Interviewer: The target is an Activator of Hsp90 ATPase homologue 1/2-like C-terminal domain-containing protein, with this sequence: MSLTLELDYQYATSVEKLWSALTDSSKLAKWVANIHTGQGMENDFKPVVGHRFQFRTQPTEYWDGIIKGEVLIVEEPHRLSYTWESGEKHAVTWTLHDLGNGKVNLHLEQTGISNPQALAGAKYGWSKWCEGLEKLLA

The starting binder is a nanobody, numbered sequentially rather than by an antibody scheme: QVQLVETGGGLVQPGGSLKLSCAASGSATKEGTNGWYRQAPGKQRELVATMLNEGITDSEDSVKGRFTISRDNAKNTVYLQMNSLKPEDTAVYYCNAWFIFMFSVFYWGQGTQVTVSS

What is the site like?

Designer: It combines a helical stretch of the target, from P116 to W129, with loops carrying I35 and H36, Y62 and W63, and S86 to E88. All structures here are computed models, and the outcomes are predictions drawn from them, not measurements. The starting nanobody has no reliably modelled position on the target.

Interviewer: What happens with L52Y, in the binder's CDR2?

Designer: Computed binding goes down. Neither the leucine nor the larger tyrosine gives a dependable complex, so contacts cannot explain the drop. The starting design stays.

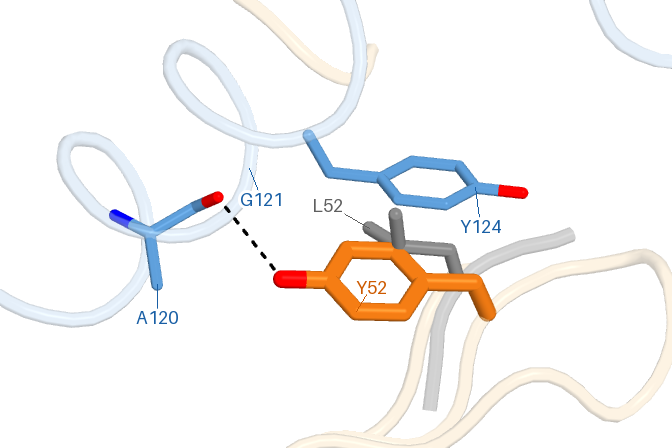
L52Y near target A120, G121 and Y124, with the old binder laid onto the new pose, the old side chain gray, the new one orange and target residues blue. Dashes in these pictures mark polar contacts in a single prediction; the text goes by what most predictions agree on, which may be fewer bonds.

Interviewer: And N96L with F101L, both in CDR3?

Designer: This candidate is less likely to bind than the start, by the model. It gives up a polar amide and an aromatic ring, but the complex remains uncertain, so neither can be blamed. Both changes are dropped.

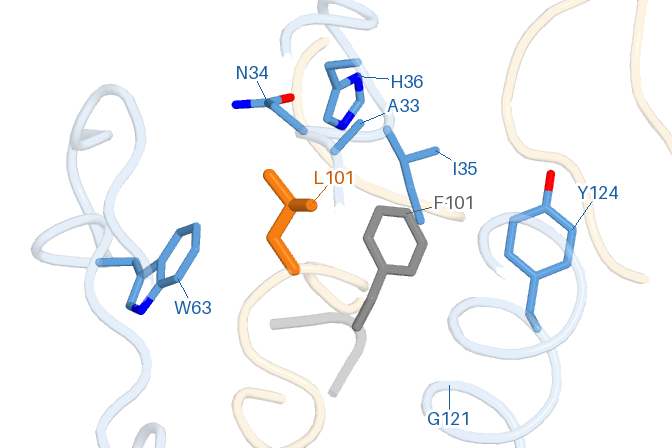
F101L with target I35, H36, W63, G121 and Y124.

Interviewer: What about L52V?

Designer: Computed binding goes up. The nanobody now takes a defined position, with its V52 against A120 and Y124 of the target helix. Since valine does better than leucine and tyrosine does worse, the spot probably suits a compact hydrophobic group. This becomes the best design so far.

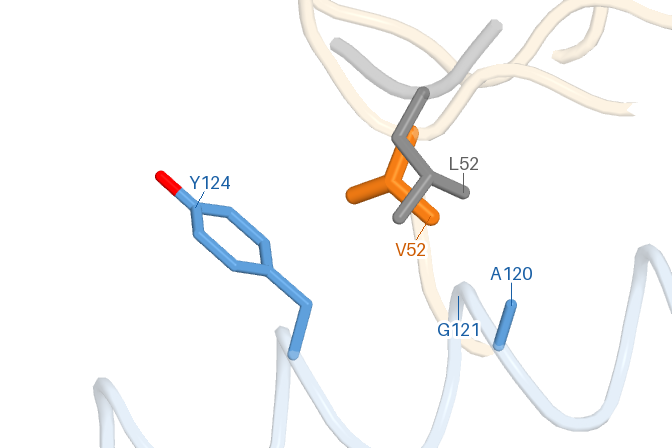
L52V beside target A120, G121 and Y124.

Interviewer: How does it respond to G35E in CDR1 and S104T in CDR3?

Designer: Computed binding falls sharply. Before, the binder's G35 grazes target Q117, and its S104 hydrogen-bonds to target E88. Afterwards the model cannot place the nanobody reliably. A charged side chain may not fit where glycine had none, but this candidate cannot separate the changes, and neither is kept.

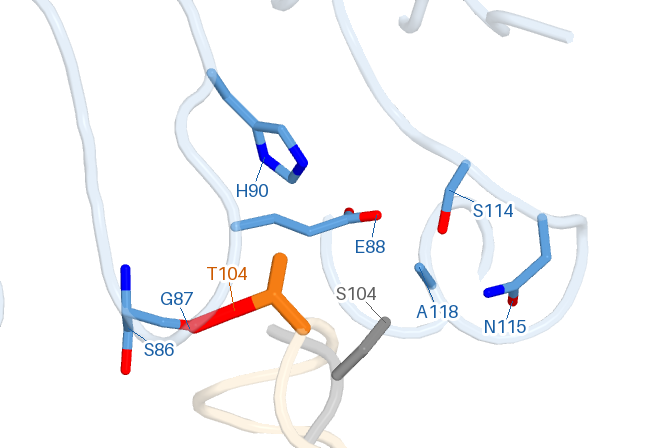
S104T with target S86, G87, E88, N115 and A118.

Interviewer: Suppose S104T is paired with W98L, also in CDR3.

Designer: By the model, that is more likely to bind than the best design so far. The binder's W98 lies against target N115, Q117 and A118, and the smaller leucine retains Q117 and A118. T104 loses the serine's bond to target E88 and has no lasting partner. Less bulk at 98 may help, though neither change is tested alone. Both carry forward, which also points to G35E as the likelier trouble in the previous candidate.

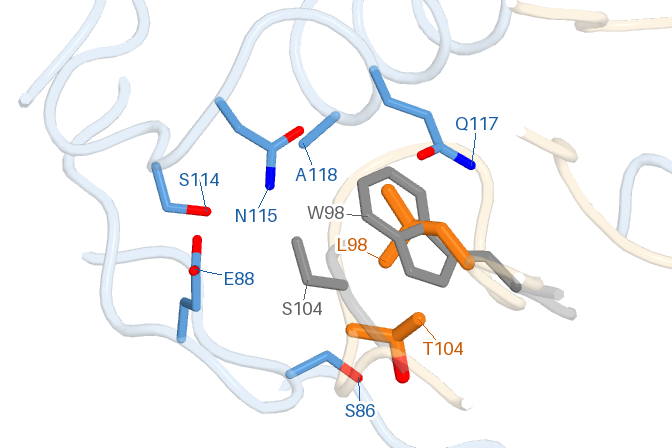
W98L and S104T with target S86, E88, N115, Q117 and A118.

Interviewer: What does L98F do?

Designer: Computed binding goes down. Phenylalanine meets the same target residues, Q117 and A118, and the binder's T104 picks up target G87, so the contacts don't account for the loss. A rigid ring may simply sit less well against this end of the helix. Leucine stays.

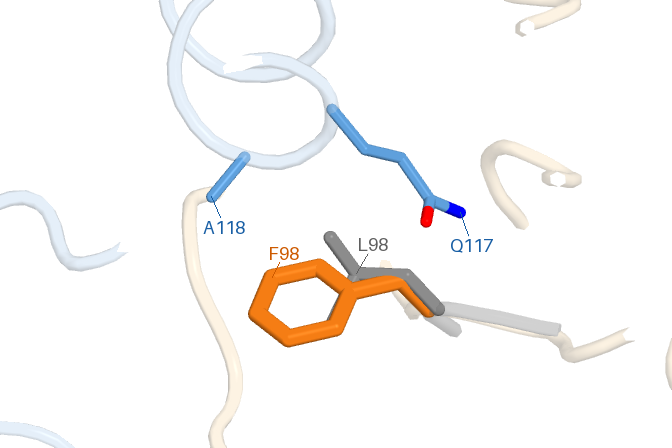
L98F beside target Q117 and A118.

Interviewer: How about F101Y with M102N, in CDR3?

Designer: Computed binding is about level with the best design so far. The binder's F101 touches target I35, while tyrosine also reaches G121 and Y124 and makes a backbone-to-backbone hydrogen bond with A122. Its neighbor N102 rests on target A122, where methionine had no steady partner. The added contacts bring no clear gain, and the pair is not kept.

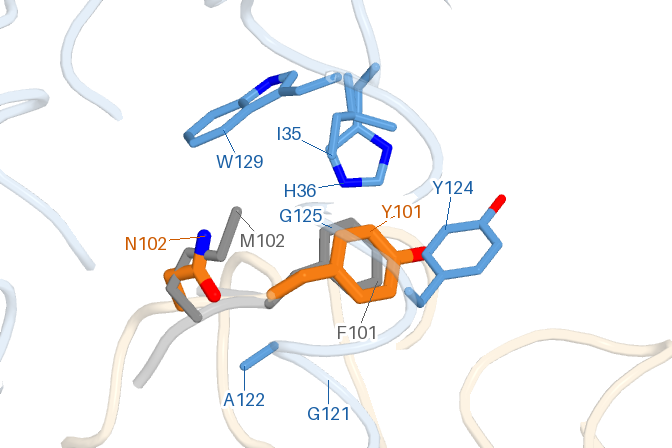
F101Y and M102N with target I35, G121, A122 and Y124.

Interviewer: And M102N alone?

Designer: Again, computed binding is essentially unchanged. The asparagine now lies against target G125 and W129, with a hydrogen bond to target Q110 that involves backbone. Burying a polar amide may cost about as much as these contacts return. Methionine remains.

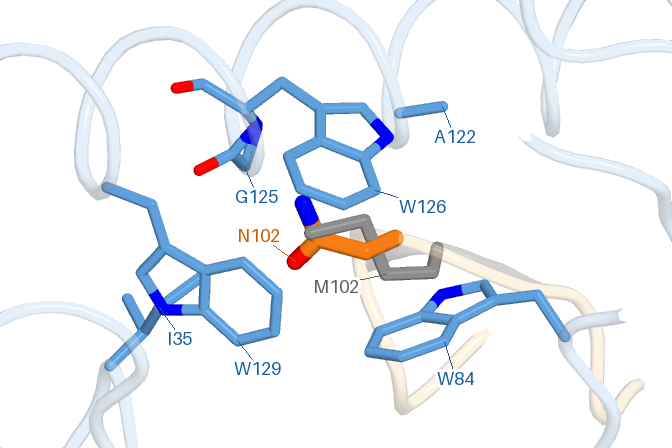
M102N with target A122, G125, W126 and W129.

Interviewer: What comes of F99P in CDR3 together with F101Y?

Designer: Computed binding rises. The binder's F99 covers target T60, Y62 and W63, and proline keeps only Y62. Y101 again extends from target I35 to G121 and Y124. Elsewhere, binder E31 gains a hydrogen bond to target H36, binder Y37 gains one to target N115, and binder F103 moves from target H90 to W63. Proline restricts the backbone and may hold the loop in a useful shape, but its share is not isolated. Both changes enter the best design so far.

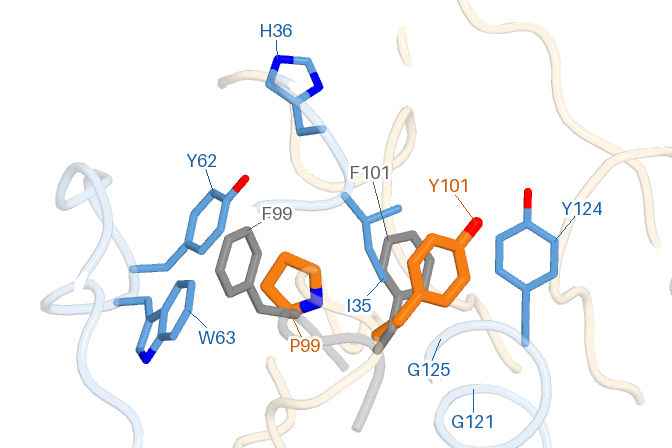
F99P and F101Y with target I35, Y62, W63, G121 and Y124.

Interviewer: From there, what about Y101S?

Designer: The candidate is far less likely to bind, by the model. Tyrosine spans the target's I35 loop and its helix, whereas serine only brushes target W63. Binder T33 gains a hydrogen bond to target Q117, but binder E31, Y37 and T104 lose bonds to target H36, N115 and the S86 backbone, respectively. Serine still has a hydroxyl, so the ring seems to be what anchors this region. Y101 stays.

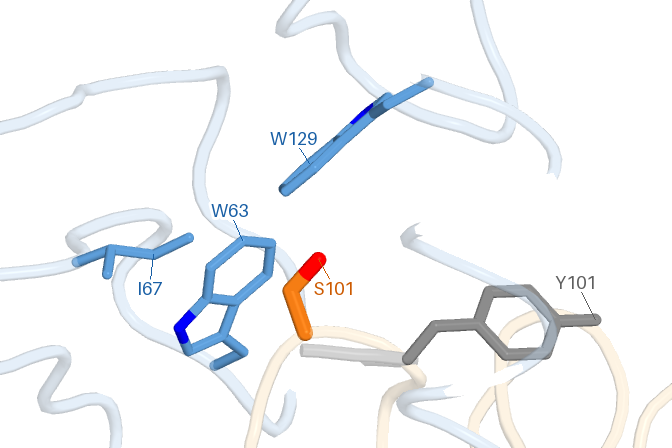
Y101S with target W63, I67 and W129, the old binder laid onto the new pose.

Interviewer: And T104I?

Designer: Computed binding drops. In the best design so far, T104 now hydrogen-bonds to the target backbone at S86 and E88, including a backbone-to-backbone link with S86. Isoleucine touches target E88 and A118 but makes none of those bonds. Binder Y37 also loses target N115, though Y101 adds target G125. Both side chains are branched, so the missing hydroxyl is the likely cause. Threonine is retained.

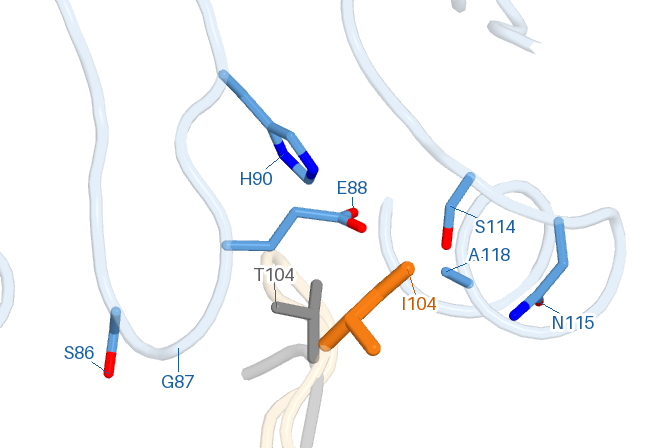
T104I with target S86, G87, E88 and A118.

Interviewer: What is the outcome for P99R with Y101K?

Designer: Computed binding goes down steeply. The proline's contact with target Y62 and the tyrosine's with target I35, G121 and Y124 give way to a complex the model cannot settle. Long, flexible, positive side chains plausibly suit these largely nonpolar surfaces poorly, although either change could be responsible. Both are discarded.

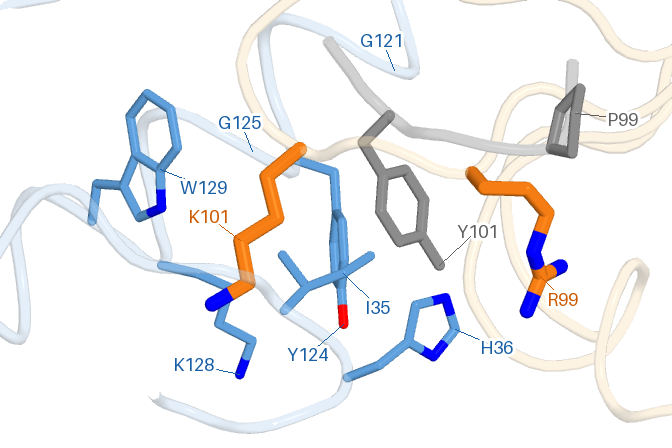
P99R and Y101K with target I35, H36, G121, Y124 and K128.

Interviewer: How does F103D, in CDR3, fare?

Designer: The model makes it more likely to bind. The binder's F103 lies against target W63 and S86, while aspartate leaves W63 and hydrogen-bonds to S86. Binder L98 also slips off target Q117. A short hydrogen-bond acceptor appears to suit this polar loop better than a ring does. This is now the best design so far.

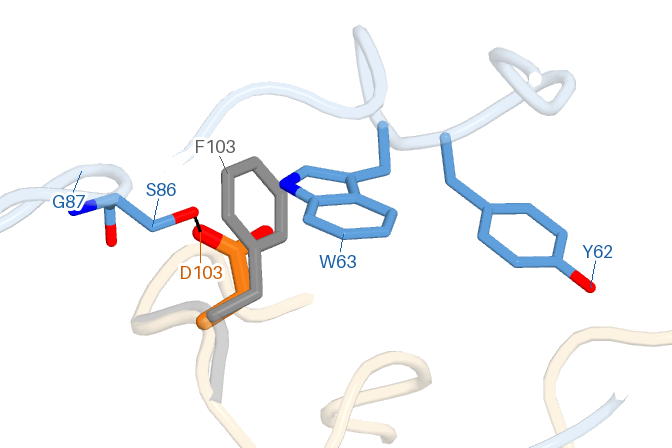
F103D with target Y62, W63, S86 and G87.

Interviewer: What about T50Q in CDR2 with I100Y in CDR3?

Designer: Computed binding declines. Binder T50 sits against target Q117, but the longer glutamine only skims P116, Q117 and A120. At binder position 100, tyrosine keeps target W63 and trades Y62 for H36. New hydrogen bonds involving backbone join binder S25 and G26 to target Y62, and binder E31 to target H36. However, binder T33 loses its packing with target Q117, as does D103 with target S86. The larger side chains may disturb the fit, with the blame undivided, and neither is kept.

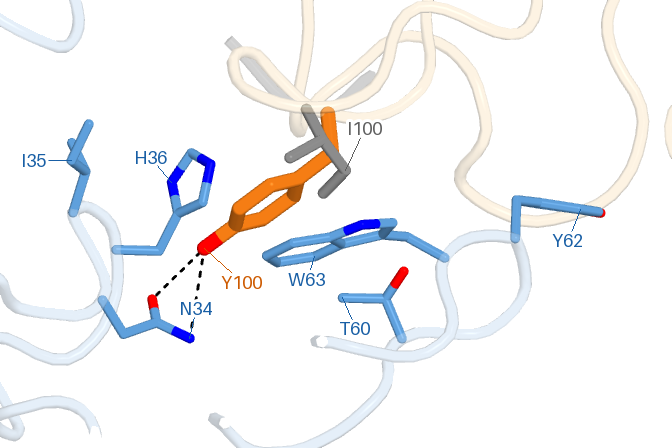
I100Y with target H36, T60, Y62 and W63.

Interviewer: And G32F in CDR1 with G55V in CDR2?

Designer: This is less likely to bind, by the model, than the best design so far. Neither glycine has a steady target contact, nor does V55, but F32 reaches target Y62 and the nanobody shifts. Binder S27 also engages Y62, and T33 gains a hydrogen bond to target Q117. Meanwhile binder Y37, T50 and I100 lose target N115, Q117 and W63, respectively. The new contacts seem to displace better ones, or the loops may need glycine's flexibility. Both glycines stay.

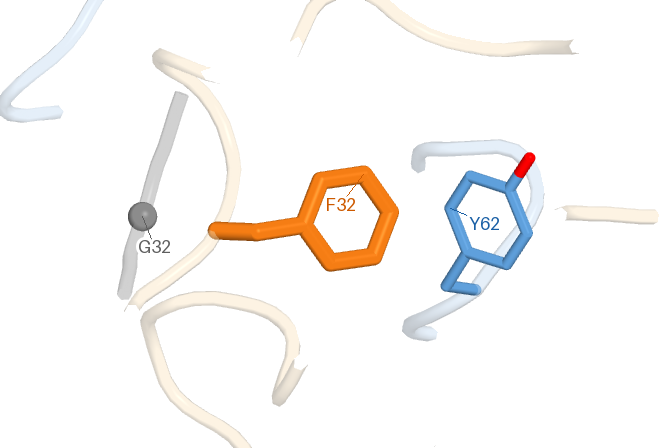
G32F beside target Y62.

Interviewer: Which design is best overall?

Designer: The one carrying L52V, W98L, F99P, F101Y, F103D and S104T. Its computed binding is far above the start's, and its interface is modelled with confidence. Its sequence is: QVQLVETGGGLVQPGGSLKLSCAASGSATKEGTNGWYRQAPGKQRELVATMVNEGITDSEDSVKGRFTISRDNAKNTVYLQMNSLKPEDTAVYYCNALPIYMDTVFYWGQGTQVTVSS

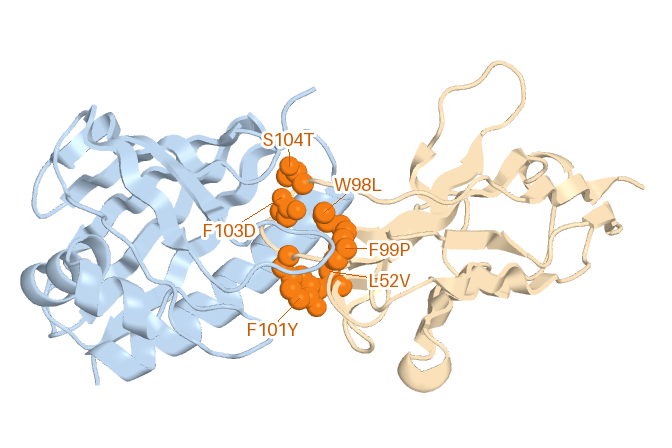
The whole final complex, with the target pale blue, the binder pale orange and side chains that differ from the start as orange spheres.

Interviewer: What does this target want from a binder?

Designer: Along the target helix, the predictions favor compact hydrophobic side chains, with binder V52 against A120 and Y124 and binder L98 against A118. They favor an aromatic ring at binder 101, bridging target I35 to G121 and Y124. Binder P99 and I100 cover the target's Y62 and W63 loop, and M102 ends up against target G125, W126 and W129.

Polar partners complete the modelled interface. Binder D103 and T104 offer short hydrogen-bonding groups to the target's S86 to E88 loop. Binder T33, Y37 and N96 bond to target Q117, Y37 also to N115, and binder E31 to target H36.

The predictions disfavor aromatic bulk at binder 52 and 98, a tiny side chain at 101 and losing the hydroxyl at 104. Less certainly, because the changes come in pairs, they disfavor positive charges at 99 and 101, larger residues at 50 and 100, and replacing the glycines at 32, 35 and 55.